Antibody substitutions against a DUF2795 domain-containing protein

The target is a bacterial DUF2795 domain-containing protein: MSDELLDQAMLFEVVENQLADNYPKQVTETLMRLRMTGHSREEAIELIACALAPEMIDVIEHQQSFNLDRYAGHLAQLPETPWLTDEE

The starting antibody Fv, with its heavy chain (HC) and light chain (LC) each numbered sequentially: VH: EVQLVESGGGLVQPGGSLRLSCAASGFDVGSRSMNWVRQAPGKGLEWVSYISIGDYSIYYADSVKGRFTISRDNAKNSLYLQMNSLRAEDTAVYYCARDYHFIDPYGLLYSIAYWGQGTLVTVSS VL: DIVMTQSPLSLPVTPGEPASISCRSSQSLVWIEGINVLDWYLQKPGQSPQLLIYLVSNRESGVPDRFSGSGSGTDFTLKISRVEAEDVGVYYCMQSRPPYTFGQGTRLEIK

Modelled complex:
């Protein structure tokens, strides 16, 4: 348990929990937009996870607070992921 | 109202197999992480298996790894535990249990909040 | 694997007296944002377990104020300020980050 800090399964689980709660509301809104513009649910979840990853790294690995404004900003840019061009 | 109803328990020989079912109502079984927890007669609670929302993570207690399989069927709104190579020490009441997760942006805080009534499995010659 | 150890395992109490149950973990339970992932469950005679206290000190809905939880890191305590007859049952601590681990249970009885 303690040796597995952050992985892809955890990111997908967080996205699904956010959708189930409709919080942050931008996650559901982004899923709907990505689906309407041609992405499958699976592809949309993967894209949303790309926006989530920096926030979860900060919370889990760097002991920082979740940055909702930055997350929402990244969600609005999907399917583009310019924040990940340098290997993450 | 959230309800969980286990079935499929009974008497089985050592080495045998049994499949437990858990019928869920009041929520979609695929939208929450789910557990099996067991309790041998007169003994404490033992967590057995976990399946995460979206099926991304599946865990088993060491005592059942390789013998038990957790699964769910969203069309039937049901959770299952396939138990193979059963042993006397698997004798227990088996509870189906649903997690509650706390609303927060990272969704990583859980508690087991909803429990079924349990179904008895007896492994005996 | 995180081992959860409760004491005492049996706790006979006179009604109206306080009760205290200790739970210790083999590893720190501190998780994100300093939150300790430790829950308490009660199983009354003939019933399924029920969530009593979550995240160390938060009472589940409907749980009386006489129940309180405290602790951090590896040492946790459940207290009942005045035991009532309806409090009889087995109390379990659980580390609440999946995969879960329960303590052995503490049987509270009226003597």
């Amino acid at each position: 348990m303690s040796d597995e800090l952050l992985d892809q399964a955890m990111l997908f689980e967080v996205v699904e929990n956010q959708l189930a709660d409709n919080y942050p509301k931008q996650v559901t809104e982004t899923l709907m937009r990505l689906r309407m513009t041609g992405h499958s649910r699976e592809e949309a979840i993967e894209l949303i996870a790309c926006a989530l990853a920096p926030e979860m790294i900060d919370v889990i690995e760097h002991q920082q607070s979740f940055n909702l404004d930055r997350y929402a900003g990244h969600l609005a840019q999907l399917p583009e992921t310019p924040w990940l061009t340098d290997e993450e | 109202e959230v309800q969980l109803v286990e079935s499929g328990g009974g008497l089985v020989q050592p080495g045998g197999s049994l499949r437990l079912s858990c019928a869920a109502s009041g929520f979609d079984v695929g939208s929450r992480s789910m557990n099996w927890v067991r309790q041998a007669p007169g003994k404490g609670l033992e967590w057995v298996s976990y399946i995460s929302i979206g099926d991304y993570s599946i865990y088993y207690a060491d005592s059942v790894k390789g013998r038990f399989t957790i699964s769910r069927d969203n069309a039937k709104n049901s959770l299952y535990l396939q138990m193979n190579s059963l042993r006397a020490e698997d004798t227990a009441v088996y509870y189906c249990a649903r997690d509650y997760h706390f609303i927060d942006p990272y969704g990583l805080l859980y508690s087991i909040a909803y429990w079924g009534q349990g179904t008895l499995v007896t492994v005996s010659s | 694997d995180i081992v959860m150890t409760q004491s005492p395992l049996s706790l006979p109490v006179t009604p109206g007296e306080p009760a205290s149950i200790s739970c210790r973990s083999s590893q720190s339970l501190v998780w994100i944002e300093g939150i300790n992932v430790l829950d308490w469950y009660l199983q009354k005679p003939g019933q399924s377990p029920q969530l009593l206290i979550y995240l160390v000190s938060n009472r589940e809905s409907g749980v009386p104020d006489r129940f309180s939880g405290s602790g951090s890191g590896t040492d946790f305590t459940l207290k009942i300020s005045r035991v009532e007859a309806e409090d009889v049952g087995v109390y379990y601590c659980m580390q609440s980050r999946p995969p879960y681990t329960f303590g052995q249970g503490t049987r509270l009885e009226i003597k």

Every structure and outcome here is a prediction, and none comes from measurement.

What happens when the starting design takes HC S52K, HC P105G and LC W31Q?

Prediction: Binding is weaker. HC Lys52 loses serine's hydrogen bond to target Glu13, HC Gly105 gives up proline's contacts with target Gln18 and Phe66, and LC Gln31 leaves target Ile60. Neighboring contacts fade too, so the blame cannot be narrowed down.

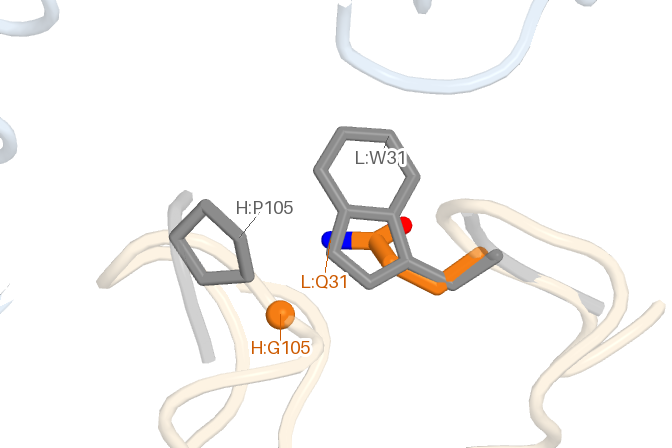
HC P105G and LC W31Q, with the old binder laid onto the new pose, old side chains gray, new ones orange, and no target residue (otherwise blue) near enough to draw. Each close-up shows one of several predicted models, with close polar atoms joined by dashes; the text follows the consensus of the predictions, so the two can differ.

How does the starting design respond to HC I53M and Y106L?

Prediction: This mutant binds more weakly. HC Met53 extends beyond target Glu16 to Asn17 and Ala20, but HC Leu106 misses target Met56 while keeping Val59 and Phe66. An aromatic ring probably covers that hydrophobic patch better.

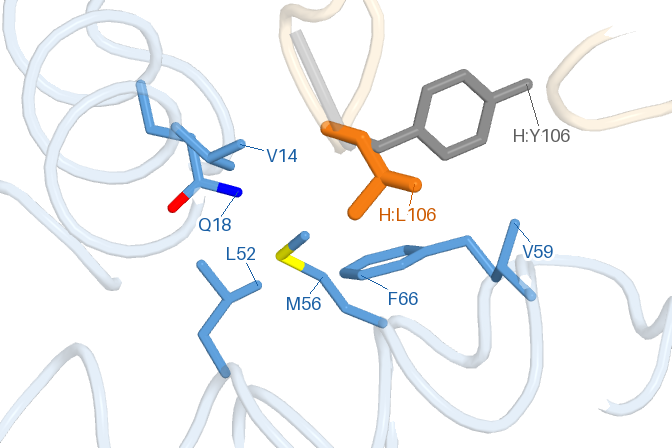
HC Y106L with target Met56, Val59 and Phe66.

What if the same positions take HC I53D and Y106S?

Prediction: Binding is far weaker, and no reliable complex emerges. Aspartate may be repelled by target Glu16, where isoleucine rests, and serine is probably too small to replace the tyrosine ring.

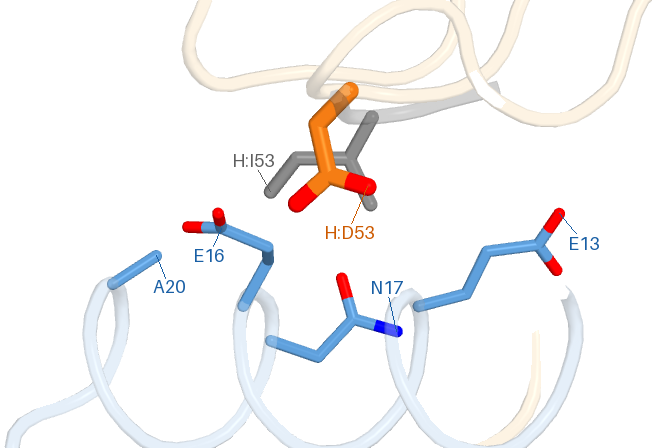
HC I53D laid onto the earlier pose, near target Glu13, Glu16, Asn17 and Ala20.

What do HC I103R and LC Q27M do to the starting design?

Prediction: They strengthen binding, and this mutant becomes the current lead. HC Arg103 keeps isoleucine's contact with target Tyr23 but not Asp21, while LC position 27 stays off the target. Salt bridges appear elsewhere, from HC Arg32 to target Asp21 and from LC Arg97 to target Glu4. Added positive charge may suit this acidic surface.

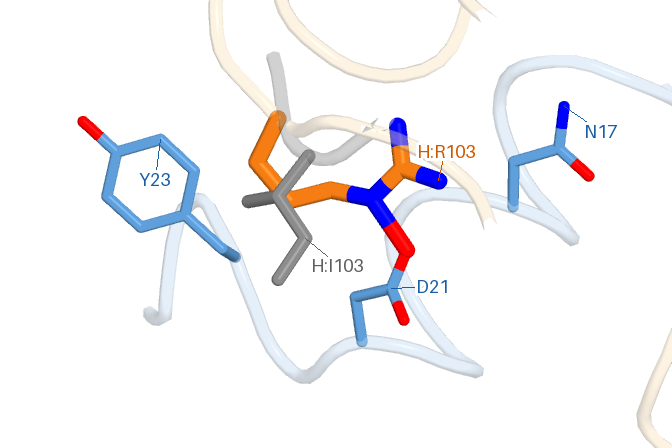
HC I103R beside target Asn17, Asp21 and Tyr23.

How does the current lead fare with HC Y50M, HC Y110E and LC I32F?

Prediction: Binding weakens. Both HC tyrosines hydrogen-bond to target Glu13 in the current lead, and neither replacement does, which plausibly explains the loss. HC Glu110 still bonds to target Asn17, and LC Phe32 rests on target Val59 as isoleucine does.

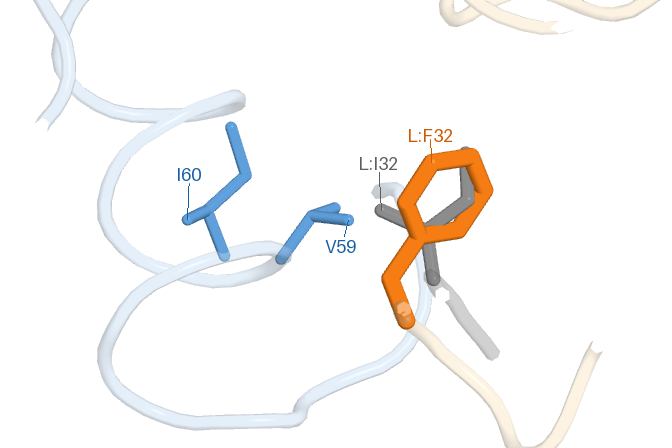
LC I32F next to target Val59 and Ile60.

What about HC I53T with the reversal LC M27Q?

Prediction: The pair gives weaker binding. HC Thr53 stays against target Glu16 and adds a hydrogen bond to Asn17, while HC Arg32 slips off target Ala20. LC position 27 has no lasting contact either way, and the contacts offer no clear explanation.

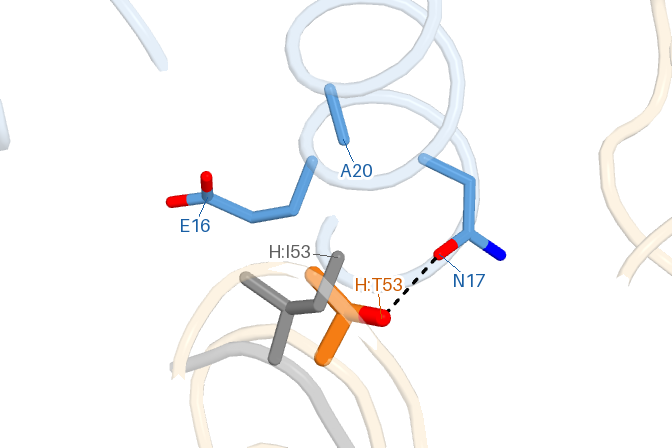
HC I53T with target Glu16, Asn17 and Ala20.

And if HC I53T comes with HC Y100H and LC V56A?

Prediction: Binding is essentially unchanged, so the current lead stays. HC Thr53 again bonds to target Asn17, and HC Arg32 again loses target Ala20. The other two positions remain off the target. New contacts from HC Pro105 to target Tyr23 and HC Leu108 to target Met10 bring no net gain.

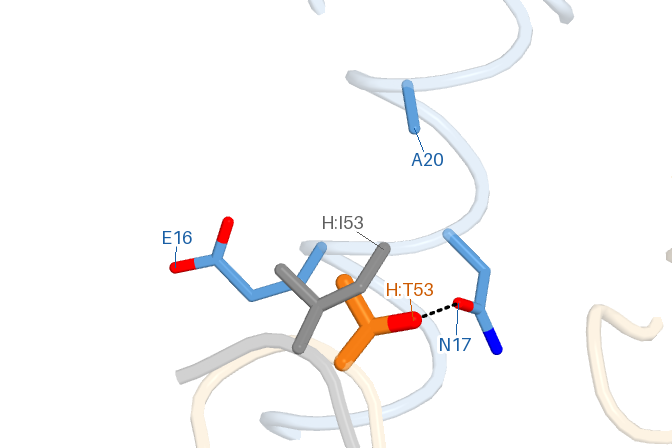
HC I53T facing target Glu16, Asn17 and Ala20.

What follows from combining HC I53T, F102Y and D104I?

Prediction: Binding is stronger, and all three substitutions join the current lead. HC Thr53 bonds to target Asn17, while HC Tyr102 and Ile104 newly graze target Asp21 and Tyr23, respectively. HC Pro105 settles against target Tyr23 and Pro24, and HC Tyr106 against target Met56. Removing a negative charge near an acidic target may help, though no substitution is tested alone.

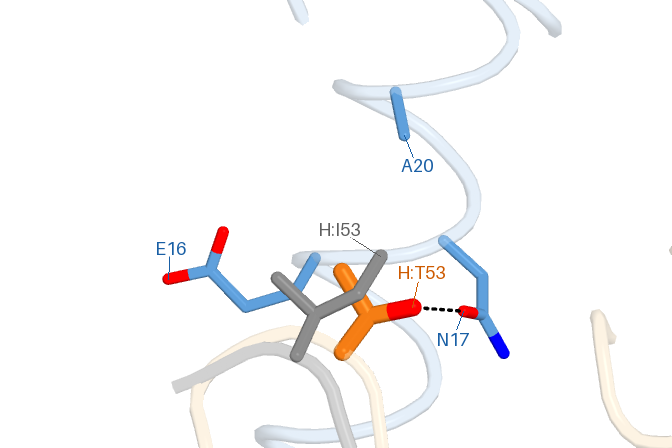
HC I53T alongside target Glu16, Asn17 and Ala20.

What is the effect of HC S31I, HC R32Q and LC S28D?

Prediction: Binding becomes much weaker. HC Ile31 sits more firmly on target Ala20 and LC Asp28 brushes target Met1, but HC Gln32 cannot keep arginine's salt bridge to target Asp21. That lost charge pair is the likeliest cause.

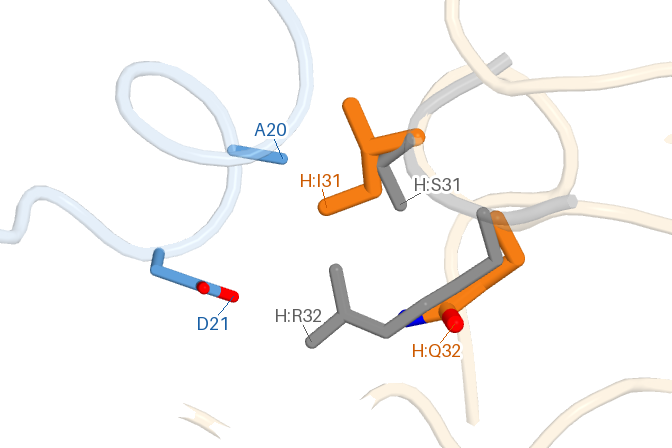
HC S31I and R32Q near target Ala20 and Asp21.

How does a mutant with HC Y50F, HC R103Y and LC L29K behave?

Prediction: It binds far more weakly and cannot be placed on the target with confidence. Phenylalanine lacks the hydroxyl that HC Tyr50 offers target Glu13, and the bond from HC Arg103 to the target Asp21 backbone is also at risk. LC Leu29 has no steady contact, but lysine there might disturb its loop.

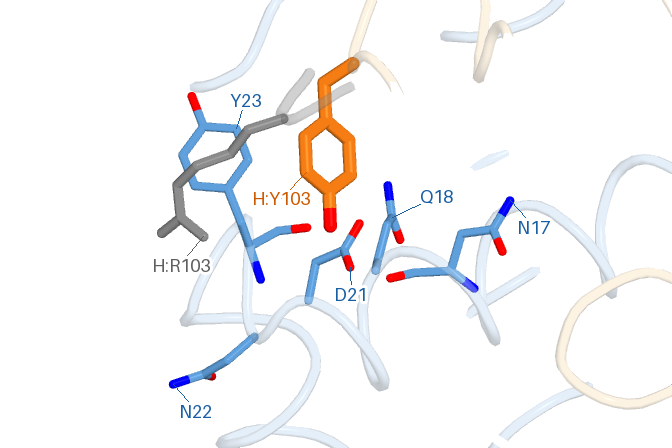
HC R103Y laid onto the earlier pose, near target Asn17, Asp21 and Tyr23.

What comes of HC Y56S, Y100H and R103G?

Prediction: Stronger binding makes this mutant the current lead. HC Ser56 keeps target Phe12 and trades tyrosine's contacts with Ala9 and Glu16 for a hydrogen bond to the Glu13 backbone. HC Gly103 releases target Asp21 and Tyr23, but HC His101 now bonds to the former and HC Ile104 leans on the latter. HC position 100 stays clear of the target. Smaller residues may let the loops settle better.

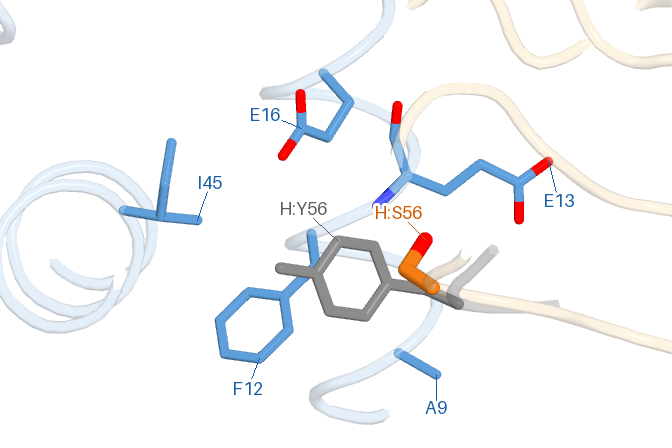
HC Y56S with target Ala9, Phe12, Glu13 and Glu16.

What if the current lead takes HC T53R, S56G and L108I?

Prediction: Much weaker binding results, with no dependable bound structure. The substitutions endanger the bonds from HC Thr53 to target Asn17 and HC Ser56 to target Glu13. Isoleucine, branching nearer the backbone, may also fit target Met10, Glu13 and Val14 less well than leucine.

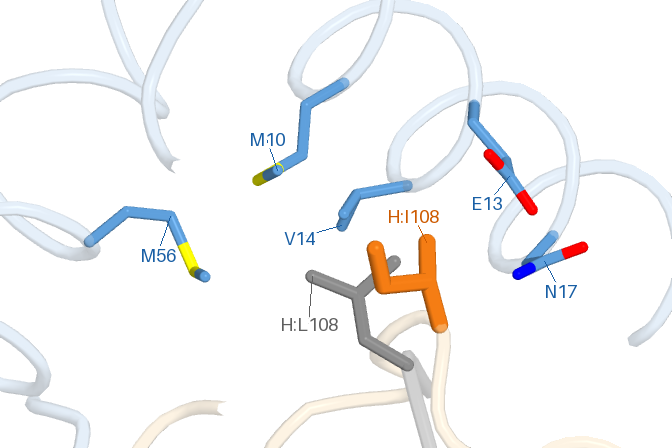
HC L108I with target Met10, Glu13 and Val14.

How do HC I104P and LC L29F affect binding?

Prediction: They make it far weaker. HC Pro104 loses target Tyr23 and only skims Phe66, while LC position 29 remains out of contact. HC Tyr106 also leaves target Val59, and LC Arg97 loses its salt bridge to target Glu4. Proline's rigid backbone may distort the HC loop.

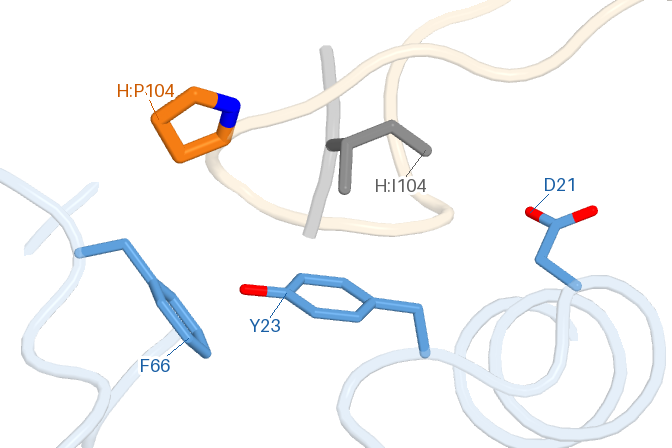
HC I104P near target Asp21, Tyr23 and Phe66.

What happens with HC S57I, HC G107S and LC R97A?

Prediction: Binding weakens sharply. HC Ile57 covers target Ala9, Met10 and Glu13 but forfeits serine's hydrogen bond to Glu13. HC Ser107 loses glycine's backbone bond to target Asn17, and LC Ala97 cannot pair with target Glu4. Extra packing apparently fails to replace these polar links.

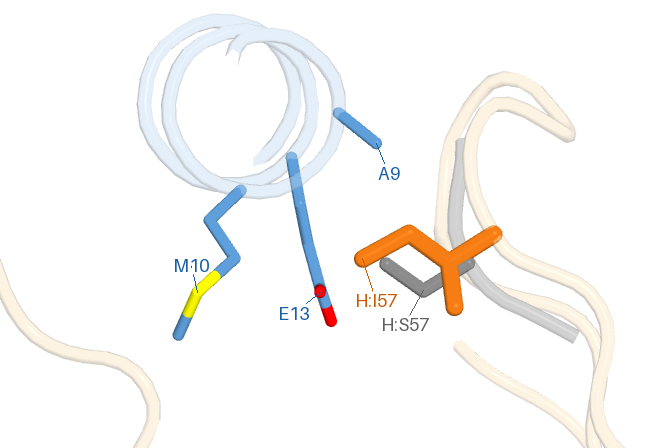
HC S57I beside target Ala9, Met10 and Glu13.

What does pairing HC S56K with L108N do?

Prediction: The mutant binds much more weakly. HC Lys56 swaps serine's bond to the target Glu13 backbone for a salt bridge with Glu16, but approaches the like-charged target Arg41. Polar HC Asn108 only grazes target Met10, Glu13 and Val14, where leucine fits closely. Repulsion and lost packing may both contribute.

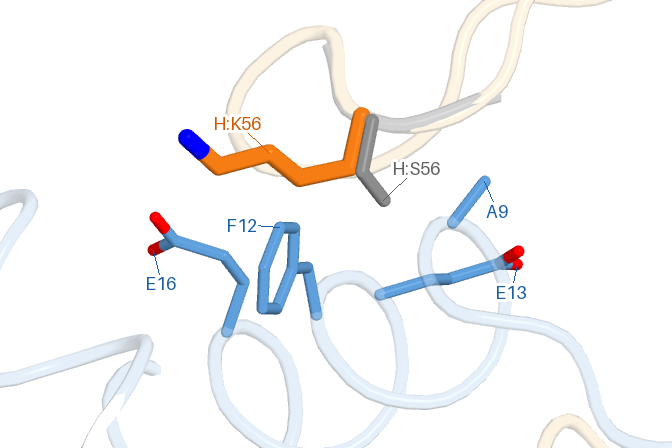
HC S56K with target Ala9, Phe12, Glu13 and Glu16.

The best design overall carries HC I53T, Y56S, Y100H, F102Y, I103G and D104I with LC Q27M, and its predicted binding is far stronger than that of the starting design.

Its sequence: VH: EVQLVESGGGLVQPGGSLRLSCAASGFDVGSRSMNWVRQAPGKGLEWVSYISTGDSSIYYADSVKGRFTISRDNAKNSLYLQMNSLRAEDTAVYYCARDHHYGIPYGLLYSIAYWGQGTLVTVSS VL: DIVMTQSPLSLPVTPGEPASISCRSSMSLVWIEGINVLDWYLQKPGQSPQLLIYLVSNRESGVPDRFSGSGSGTDFTLKISRVEAEDVGVYYCMQSRPPYTFGQGTRLEIK

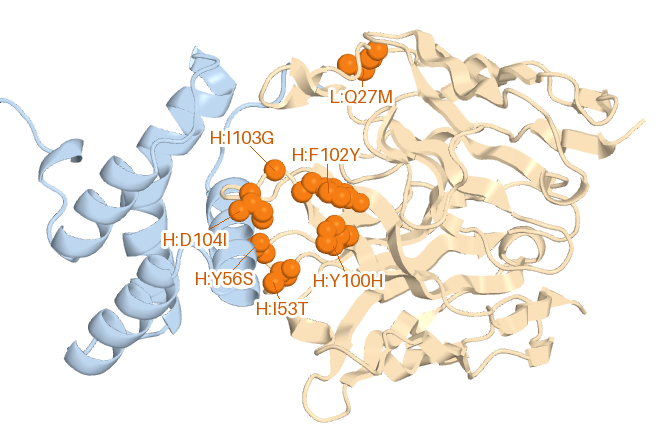
The whole final complex, with the target pale blue, the binder pale orange and side chains that differ from the start as orange spheres.

What does this target want from a binder?

The predictions favor polar partners along the target's acidic helix. That means hydroxyl-bearing HC Tyr50, Ser56, Ser57 and Tyr110 around target Glu13, and HC Thr53, Tyr110 and the Gly107 backbone at target Asn17. They also favor HC Arg32 and His101 at target Asp21, and LC Arg97 at target Glu4.

The nonpolar patches appear to suit a leucine at HC 108 on target Met10 and Val14, an aromatic ring at HC 106 on target Met56, Val59 and Phe66, and HC Ile104 and Pro105 on target Tyr23 and Pro24.

Because every mutant combines substitutions, these preferences are inferences. With that caution, the predictions argue against removing either salt bridge, trading hydrogen bonds to target Glu13 for hydrophobic bulk, shrinking HC Tyr106, replacing HC Leu108, putting proline at HC 104, or placing like charges near target Glu13, Glu16 or Arg41.